Biochemist: The target is the type I-E CRISPR-associated protein CasB/Cse2 from an unclassified Variovorax, possibly one domain of it: MTPPNPSLSAANIVVSAIFALKASRNPEYFRLRRGSEALHAMFEPTFPQTRQALSAAGHRVRDENLACALLLLPHVGQGKASLGQALGDKKHPYSALRFQQLVTAEGPEELFTHVHRAIRFVEGQVSPFSIADLALNWTEGYADVLRKRLVADYHSVKLTAA

The starting nanobody, numbered sequentially, is: QVQLQESGGGLEQPGGSLRLSCATSGVTYTILLMGWYRQAPGKQRELVATFSVVIGANYADFVEGRFTISRDNAKNTVYLQMNGLRPEDTAVYYCHAFASDPYDYDYDEYWGQGTQVTVSS

In silico complex, binder last:
């Protein structure tokens, strides 16, 4: 019995696609893992598949943000912490300079560079849903919300609730 | 908590067919990926097939078109139709699900207890 079918979140859509490719050891997975530019993701069949699923579920995601998510997710291993939490680990924190570079990234292409480095620093130990949420929503209209959350999580500070 | 229950295994002749079922229960999580894995004695567990709501079905190379994974849209049940069975397909078959909590960044993987498929030589 399938439960009532609410629309899937954008993060659920892209994470499920990448994890399916990983599980089946699909060559697309390894090509995405090696990629570093939006066109590397856009040439893979998974790109139009996820784009269509996002549209069908009512999500408007720019191609560059979708590409960023698809290029980052193959680097995520296991973990349930947000990226900010993982980088603010009290025993082995990500450097403040590199964190500032990440938080001030403009656009998904610059974001990819800094998040990719950050994921390597934590050896992939971060939630794939945290990474997907950052990549998909890093836009002029929304990135400041994500920046504030990243900063709060990095310092282990709870944001004032709305 | 997702619970997985496999059924449909048994003894079959080479060239025969079996249909495995995996029913899920206890769900408040969103199931993102379901699949079948198998493990023969002395071997590592290996993927047989997956079904994703986004990219559909994917199969291991050794399946060679003989098996079909499908999902009942009205049920949280996935099936593996196994045709053209060979002695090499003898293994315990496990159902797998990857599910997320729709309200946070959490997720878990779930495994069934397995169902034996035996193909006589």
């Amino acid at each position: 019995m399938t439960p009532p079918n609410p629309s899937l979140s954008a993060a659920n859509i892209v994470v499920s696609a990448i994890f399916a490719l990983k599980a089946s050891r699909n060559p697309e997975y390894f090509r995405l893992r090696r990629g570093s530019e939006a066109l590397h993701a856009m040439f893979e069949p998974t790109f139009p598949q996820t784009r269509q699923a996002l549209s069908a579920a009512g999500h408007r995601v720019r191609d560059e943000n979708l590409a960023c998510a698809l290029l980052l997710l193959p680097h995520v291993g296991q973990g349930k912490a947000s990226l900010g939490q993982a980088l603010g680990d009290k025993k082995h924190p990500y450097s403040a300079l590199r964190f500032q570079q990440l938080v001030t990234a403009e656009g998904p292409e610059e974001l990819f560079t800094h998040v990719h480095r950050a994921i390597r620093f934590v050896e992939g130990q971060v939630s794939p849903f945290s990474i997907a949420d950052l990549a998909l929503n890093w836009t002029e209209g929304y990135a400041d919300v994500l920046r504030k959350r990243l900063v709060a999580d990095y310092h282990s500070v709870k944001l004032t609730a709305a | 908590q997702v619970q997985l229950q496999e059924s449909g295994g048994g003894l079959e002749q080479p060239g025969g067919s079996l249909r495995l079922s995996c029913a899920t229960s206890g769900v408040t999580y969103t199931i993102l990926l379901m699949g079948w894995y198998r493990q023969a004695p002395g071997k590592q567990r290996e993927l047989v097939a997956t079904f994703s709501v986004v990219i559909g079905a994917n199969y291991a190379d050794f399946v060679e078109g003989r098996f079909t994974i499908s999902r009942d849209n009205a049920k949280n049940t996935v099936y593996l139709q196994m045709n053209g069975l060979r002695p090499e397909d003898t293994a315990v078959y496990y159902c797998h699900a990857f599910a997320s909590d729709p309200y946070d960044y959490d997720y878990d993987e779930y495994w069934g207890q397995g169902t034996q498929v035996t193909v006589s030589s």

Structural biologist: All structures and binding effects here are computed, not measured.

Biochemist: Following I55Y/D106M, how does the nanobody compare with the starting design?

Structural biologist: It is predicted to bind comparably, so the start remains the current lead. In CDR2, Tyr55 keeps isoleucine's contacts and adds a hydrogen bond to the target's Thr46. In CDR3, Met106 still touches the target's Lys80 but cannot form aspartate's salt bridge. Gain and loss may cancel.

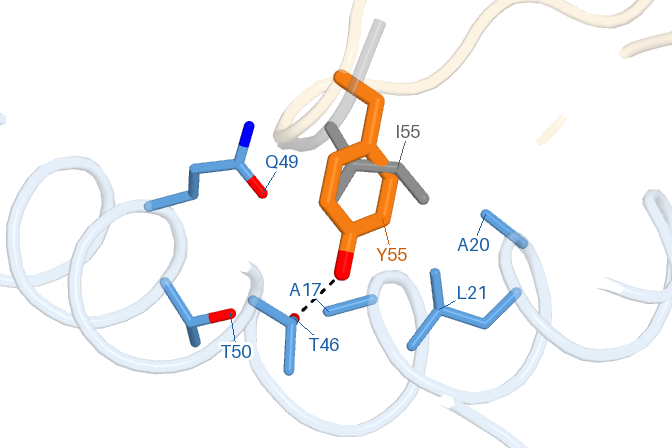
I55Y, with the old side chain gray, the new one orange, and target residues including Ala17, Thr46 and Gln49 blue. Here and below, any dashes link polar atoms that lie close in one sampled model; a bond that most other predictions lack is treated as absent in the text.

Biochemist: Would S52Y/Y107M make a stronger or weaker candidate?

Structural biologist: Much weaker, by prediction, with no reliable placement on the target. In the current lead, CDR2's Ser52 grazes the target's Ser16 and Ala20, perhaps leaving little room for a ring. CDR3's Tyr107 rests against target Pro128 and Phe129 and hydrogen-bonds to Gly79 and Lys80. Either change could be responsible.

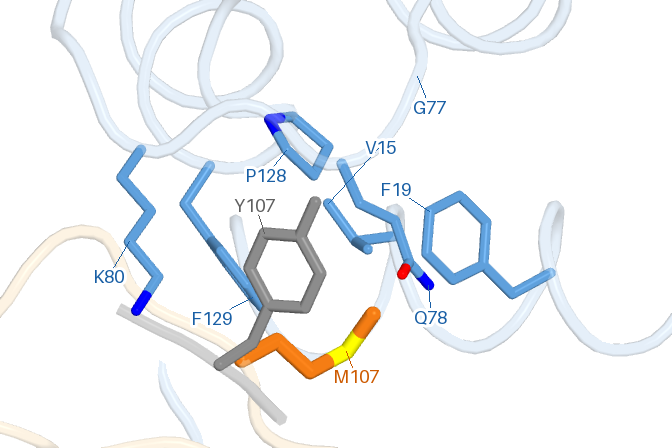
Y107M, with target Phe19, Lys80, Pro128 and Phe129.

Biochemist: Would you expect Y105H/Y107I, both in CDR3, to bind less well?

Structural biologist: Yes, weaker binding is expected. Tyr105 hydrogen-bonds to the target's Ser127 and Asp133 and touches Ser82, Phe129 and Ser130; histidine keeps only Phe129. Ile107 meets the target's Phe19 and Phe129 but loses both of tyrosine's hydrogen bonds, suggesting a less firmly anchored loop.

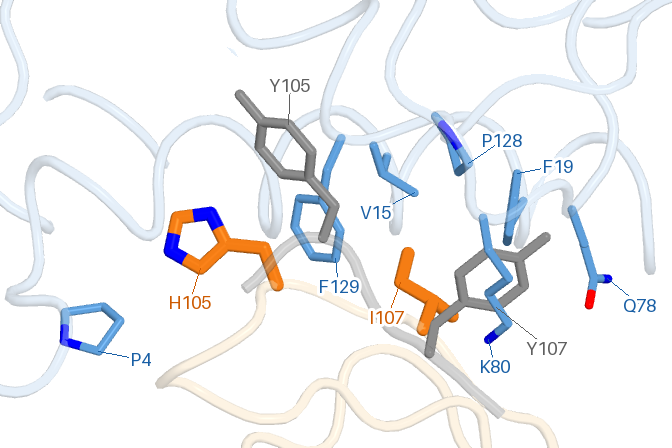
Y105H/Y107I, with target Phe19, Lys80, Pro128 and Phe129.

Biochemist: How does S52D/Y105R compare?

Structural biologist: It binds worse in the prediction. Asp52 gains a hydrogen bond to the target's Ser16, but Arg105 only brushes target Lys80 and Ser127, forming no salt bridge with Asp133. Losing the ring's packing may outweigh the gain, though the changes aren't separated.

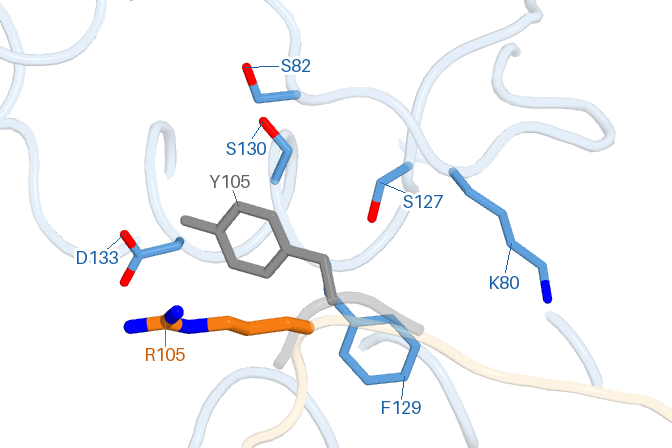
Y105R, with target Lys80, Ser127, Phe129 and Asp133.

Biochemist: Is L32Y, in CDR1, stronger or weaker?

Structural biologist: Weaker, the model suggests. Tyrosine touches the same target residues as leucine: Asn12, Ser16 and Phe129. The binder's Phe98 loses target Val15, so the larger ring may disturb its neighbors, but other contacts appear and the explanation is uncertain.

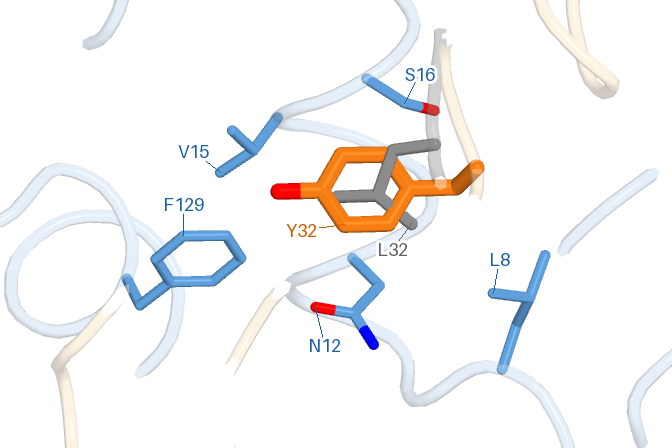
L32Y, with target Asn12, Val15, Ser16 and Phe129.

Biochemist: Would L33I, next door, bind less well?

Structural biologist: No, better binding is predicted, and this becomes the current lead. Leucine reaches only the target's Ala20, while isoleucine also meets Ser16 and Phe19. Branching nearer the backbone seems to fit this helix face better, without adding bulk.

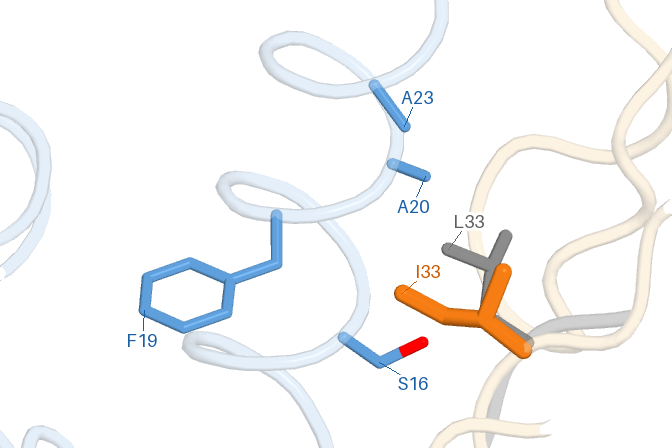
L33I, with target Ser16, Phe19 and Ala20.

Biochemist: Following I55V/D101S, where does binding stand?

Structural biologist: It is predicted to improve, so both changes join the current lead. The contacts don't explain why. Val55 keeps the target's Ala17 but gives up Ala20, Leu21 and Gln49, and CDR3 position 101 makes no persistent contact as either aspartate or serine.

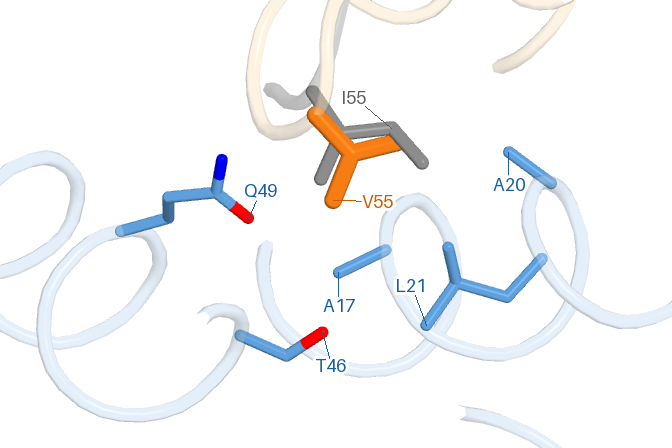
I55V, with target Ala17, Ala20, Leu21 and Gln49.

Biochemist: Would V55Q/Y107L be stronger or weaker?

Structural biologist: Neither; it looks equivalent in the model, and the current lead stays. Gln55 reaches the target's Leu21 and hydrogen-bonds to Ala17's backbone. Leu107 retains target Pro128 and Phe129, trading Gly79 and Lys80 for Phe19 and a backbone hydrogen bond to Gln78. Leucine may preserve enough packing, or glutamine may compensate.

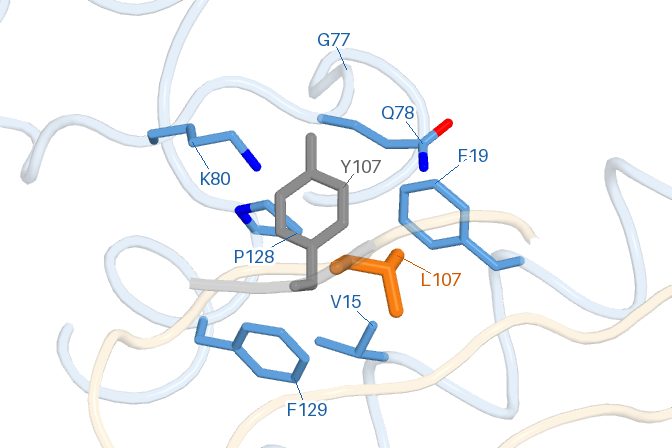
Y107L, with target Phe19, Gln78, Pro128 and Phe129.

Biochemist: Should we anticipate weaker binding from N58D/D108N?

Structural biologist: No, comparable binding is anticipated, so neither is kept. CDR2's Asp58 retains asparagine's hydrogen bond to the target's Asn26 and adds one to Ser24. CDR3's Asn108 replaces a salt bridge to target Lys80 with a hydrogen bond. Both sites keep polar partners, which may explain the tie.

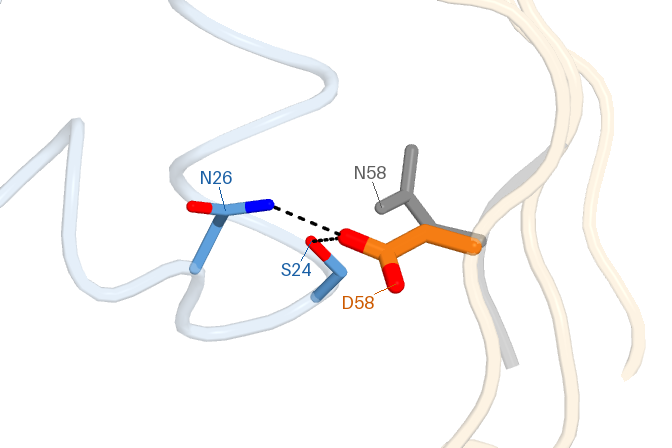
N58D, with target Ser24 and Asn26.

Biochemist: How does T30L/S52V compare with the current lead?

Structural biologist: Its predicted binding is worse. CDR1's Leu30 settles against the target's Leu8, which threonine only skims. But Ser52 now hydrogen-bonds to target Ser16, and valine has no hydroxyl to do so. The binder's Ile33 also loses target Phe19 and Ala20, suggesting a poorer fit along the helix.

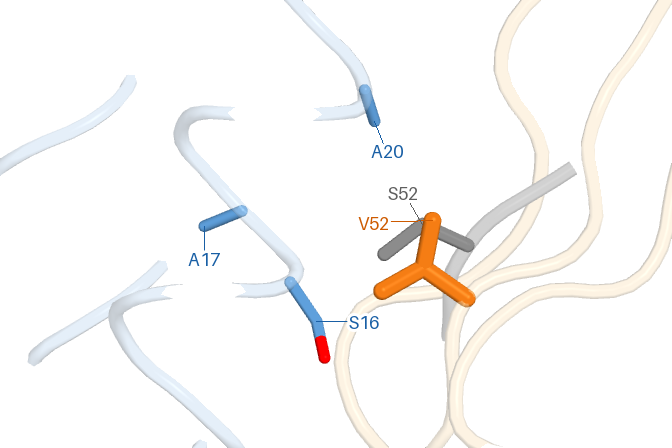
S52V, with target Ser16, Ala17 and Ala20.

Biochemist: Is V53P/D108E a stronger or weaker candidate?

Structural biologist: Stronger, by prediction, making it the current lead. CDR2 position 53 goes from grazing the target's Leu8 to grazing Ser16, and Glu108 keeps the Lys80 salt bridge. The contacts reveal little: proline might stiffen its loop, or the longer acid might reach the lysine more easily.

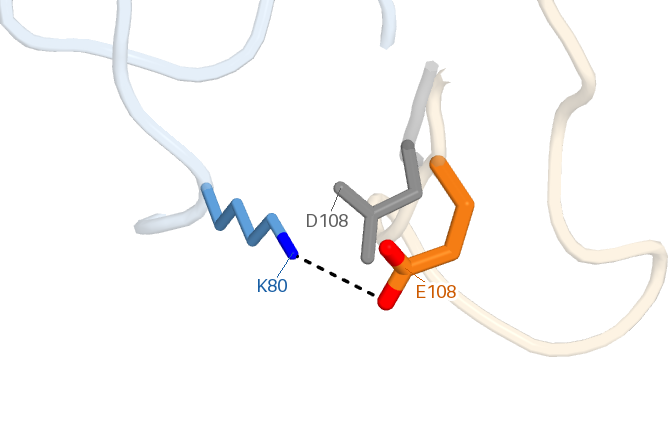
D108E, with target Lys80.

Biochemist: Would you expect Y105T to bind less well?

Structural biologist: Yes, the computed binding weakens. Tyrosine spans the target's Leu8, Ser82, Phe129, Ser130 and Asp133, with hydrogen bonds to Ser127 and Asp133. Threonine merely brushes Lys80. This single change isolates the tyrosine's value, and suggests that a hydroxyl needs the ring's reach and surface to be useful here.

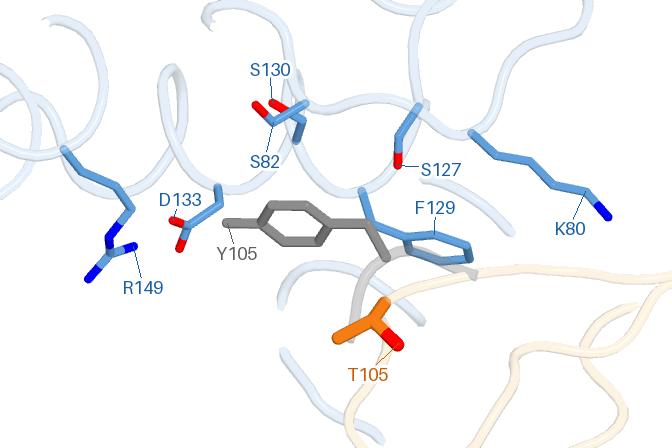
Y105T, with target Lys80, Ser127, Phe129 and Asp133.

Biochemist: Following T30P/N58Y, how does the binder fare?

Structural biologist: Far worse, in the prediction. Pro30 gains the target's Pro6 and Leu8, but the binder's Leu32 loses its packing against target Ser16. Tyr58 still touches target Ser24 but lacks the Asn26 hydrogen bond. A distorted CDR1 or the missing bond could contribute.

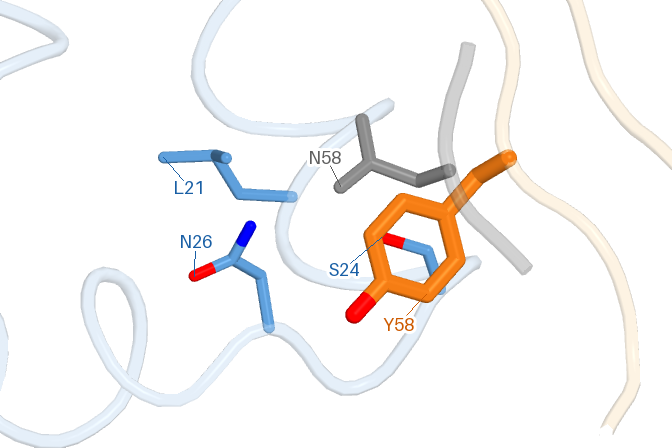
N58Y, with target Leu21, Ser24 and Asn26.

Biochemist: Would P53H/Y107V be stronger or weaker?

Structural biologist: Much weaker, the model indicates. His53, like proline, has only a glancing contact. Val107 touches the target's Phe19 and Phe129 but loses Gly79, Lys80 and Pro128, and the binder's Asp106 loses its salt bridge. Valine may be too short to anchor CDR3, though removing proline could matter too.

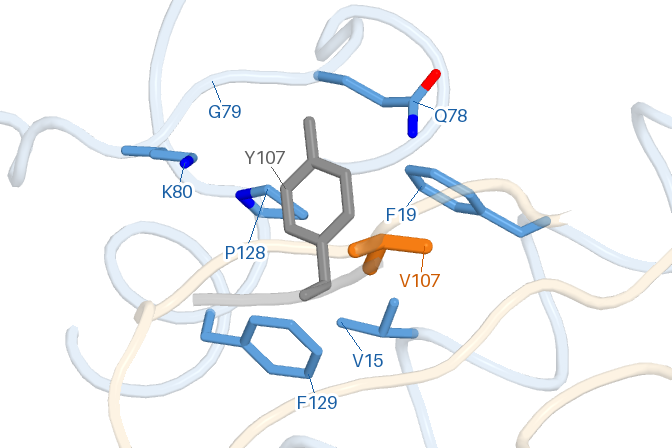
Y107V, with target Phe19, Gly79, Lys80 and Phe129.

Biochemist: Would D106N be expected to weaken binding?

Structural biologist: No, comparable binding is expected, and the current lead stands. Asparagine gives up the salt bridge to the target's Lys80, while the binder's Tyr105 gains a hydrogen bond to target Arg149. The bridge seems dispensable, perhaps because Glu108 also pairs with that lysine.

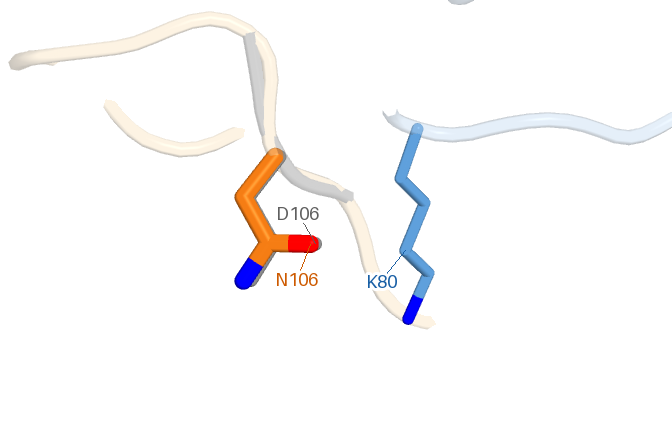
D106N, with target Lys80.

Biochemist: How does I33Y compare?

Structural biologist: Predicted binding is about the same, so isoleucine stays. Tyrosine keeps the target's Phe19 and Ala20 and exchanges Ser16 for Ala23. Both residues reach Phe19, unlike the original leucine, which suggests that this contact matters more than size.

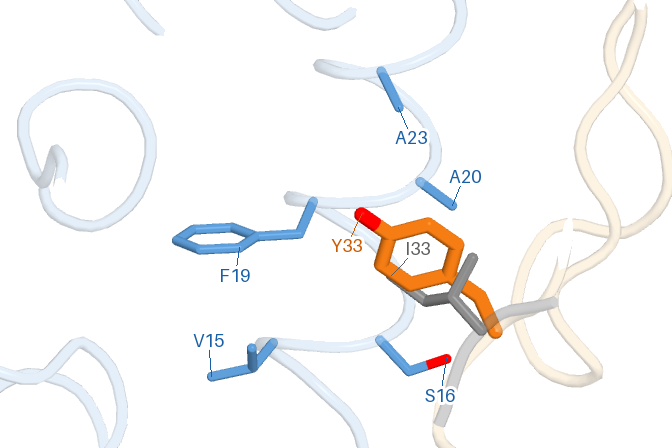
I33Y, with target Ser16, Phe19, Ala20 and Ala23.

Biochemist: Is T30G/V55D a stronger or weaker candidate?

Structural biologist: Far weaker, by prediction. Gly30 loses threonine's faint touch on the target's Asn12. Val55 sits against target Ala17 and Gln49, whereas aspartate hovers loosely there, and the binder's Leu32 and Ser52 lose their hydrogen bonds to target Ser16. A charge beside this largely nonpolar patch may be costly, and glycine may loosen CDR1.

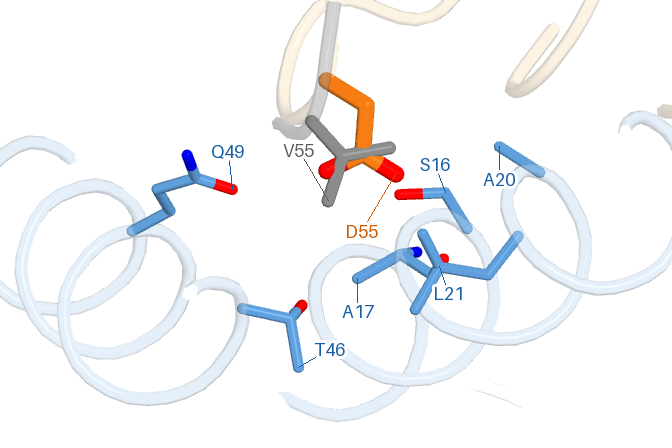
V55D, with target Ser16, Ala17, Leu21 and Gln49.

Biochemist: Which design is best overall?

Structural biologist: The one carrying L33I/V53P/I55V/D101S/D108E, predicted to bind far better than the start, with a confidently modelled interface: QVQLQESGGGLEQPGGSLRLSCATSGVTYTILIMGWYRQAPGKQRELVATFSPVVGANYADFVEGRFTISRDNAKNTVYLQMNGLRPEDTAVYYCHAFASSPYDYDYEEYWGQGTQVTVSS

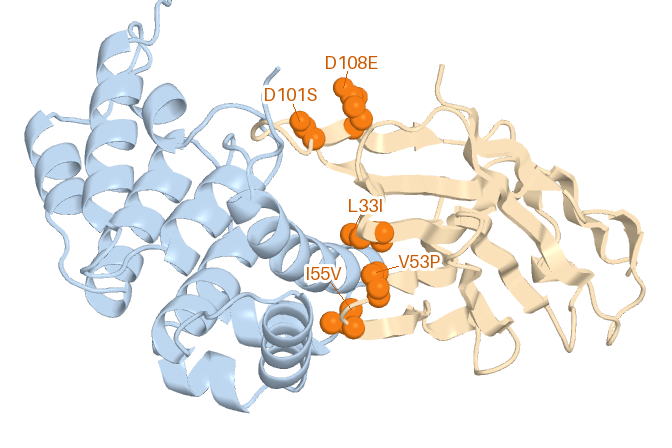
The final complex, with the target pale blue, the binder pale orange, and side chains that differ from the start as orange spheres.

Biochemist: What does this target want from a binder?

Structural biologist: The predictions favor nonpolar packing along the target's helix from Asn12 to Ser24, supplied by the binder's Leu32, Ile33, Val54, Val55 and Phe98. Position 32 prefers leucine to tyrosine, while 33 accepts isoleucine or tyrosine. Small, polar Ser52 hydrogen-bonds to target Ser16, and Asn58 to target Asn26.

In CDR3, they favor Tyr105, covering the target's Phe129 and bonding to Asp133, and Tyr107, bridging target Lys80 and Pro128, with leucine a possible substitute at 107. The best design offers Lys80 two acids, though the one at 106 appears optional.

They argue against replacing Tyr105. With less certainty, since the changes come in pairs, they also disfavor valine or tyrosine at 52, aspartate at 55, tyrosine at 58, valine, isoleucine or methionine at 107, and leucine, proline or glycine at 30.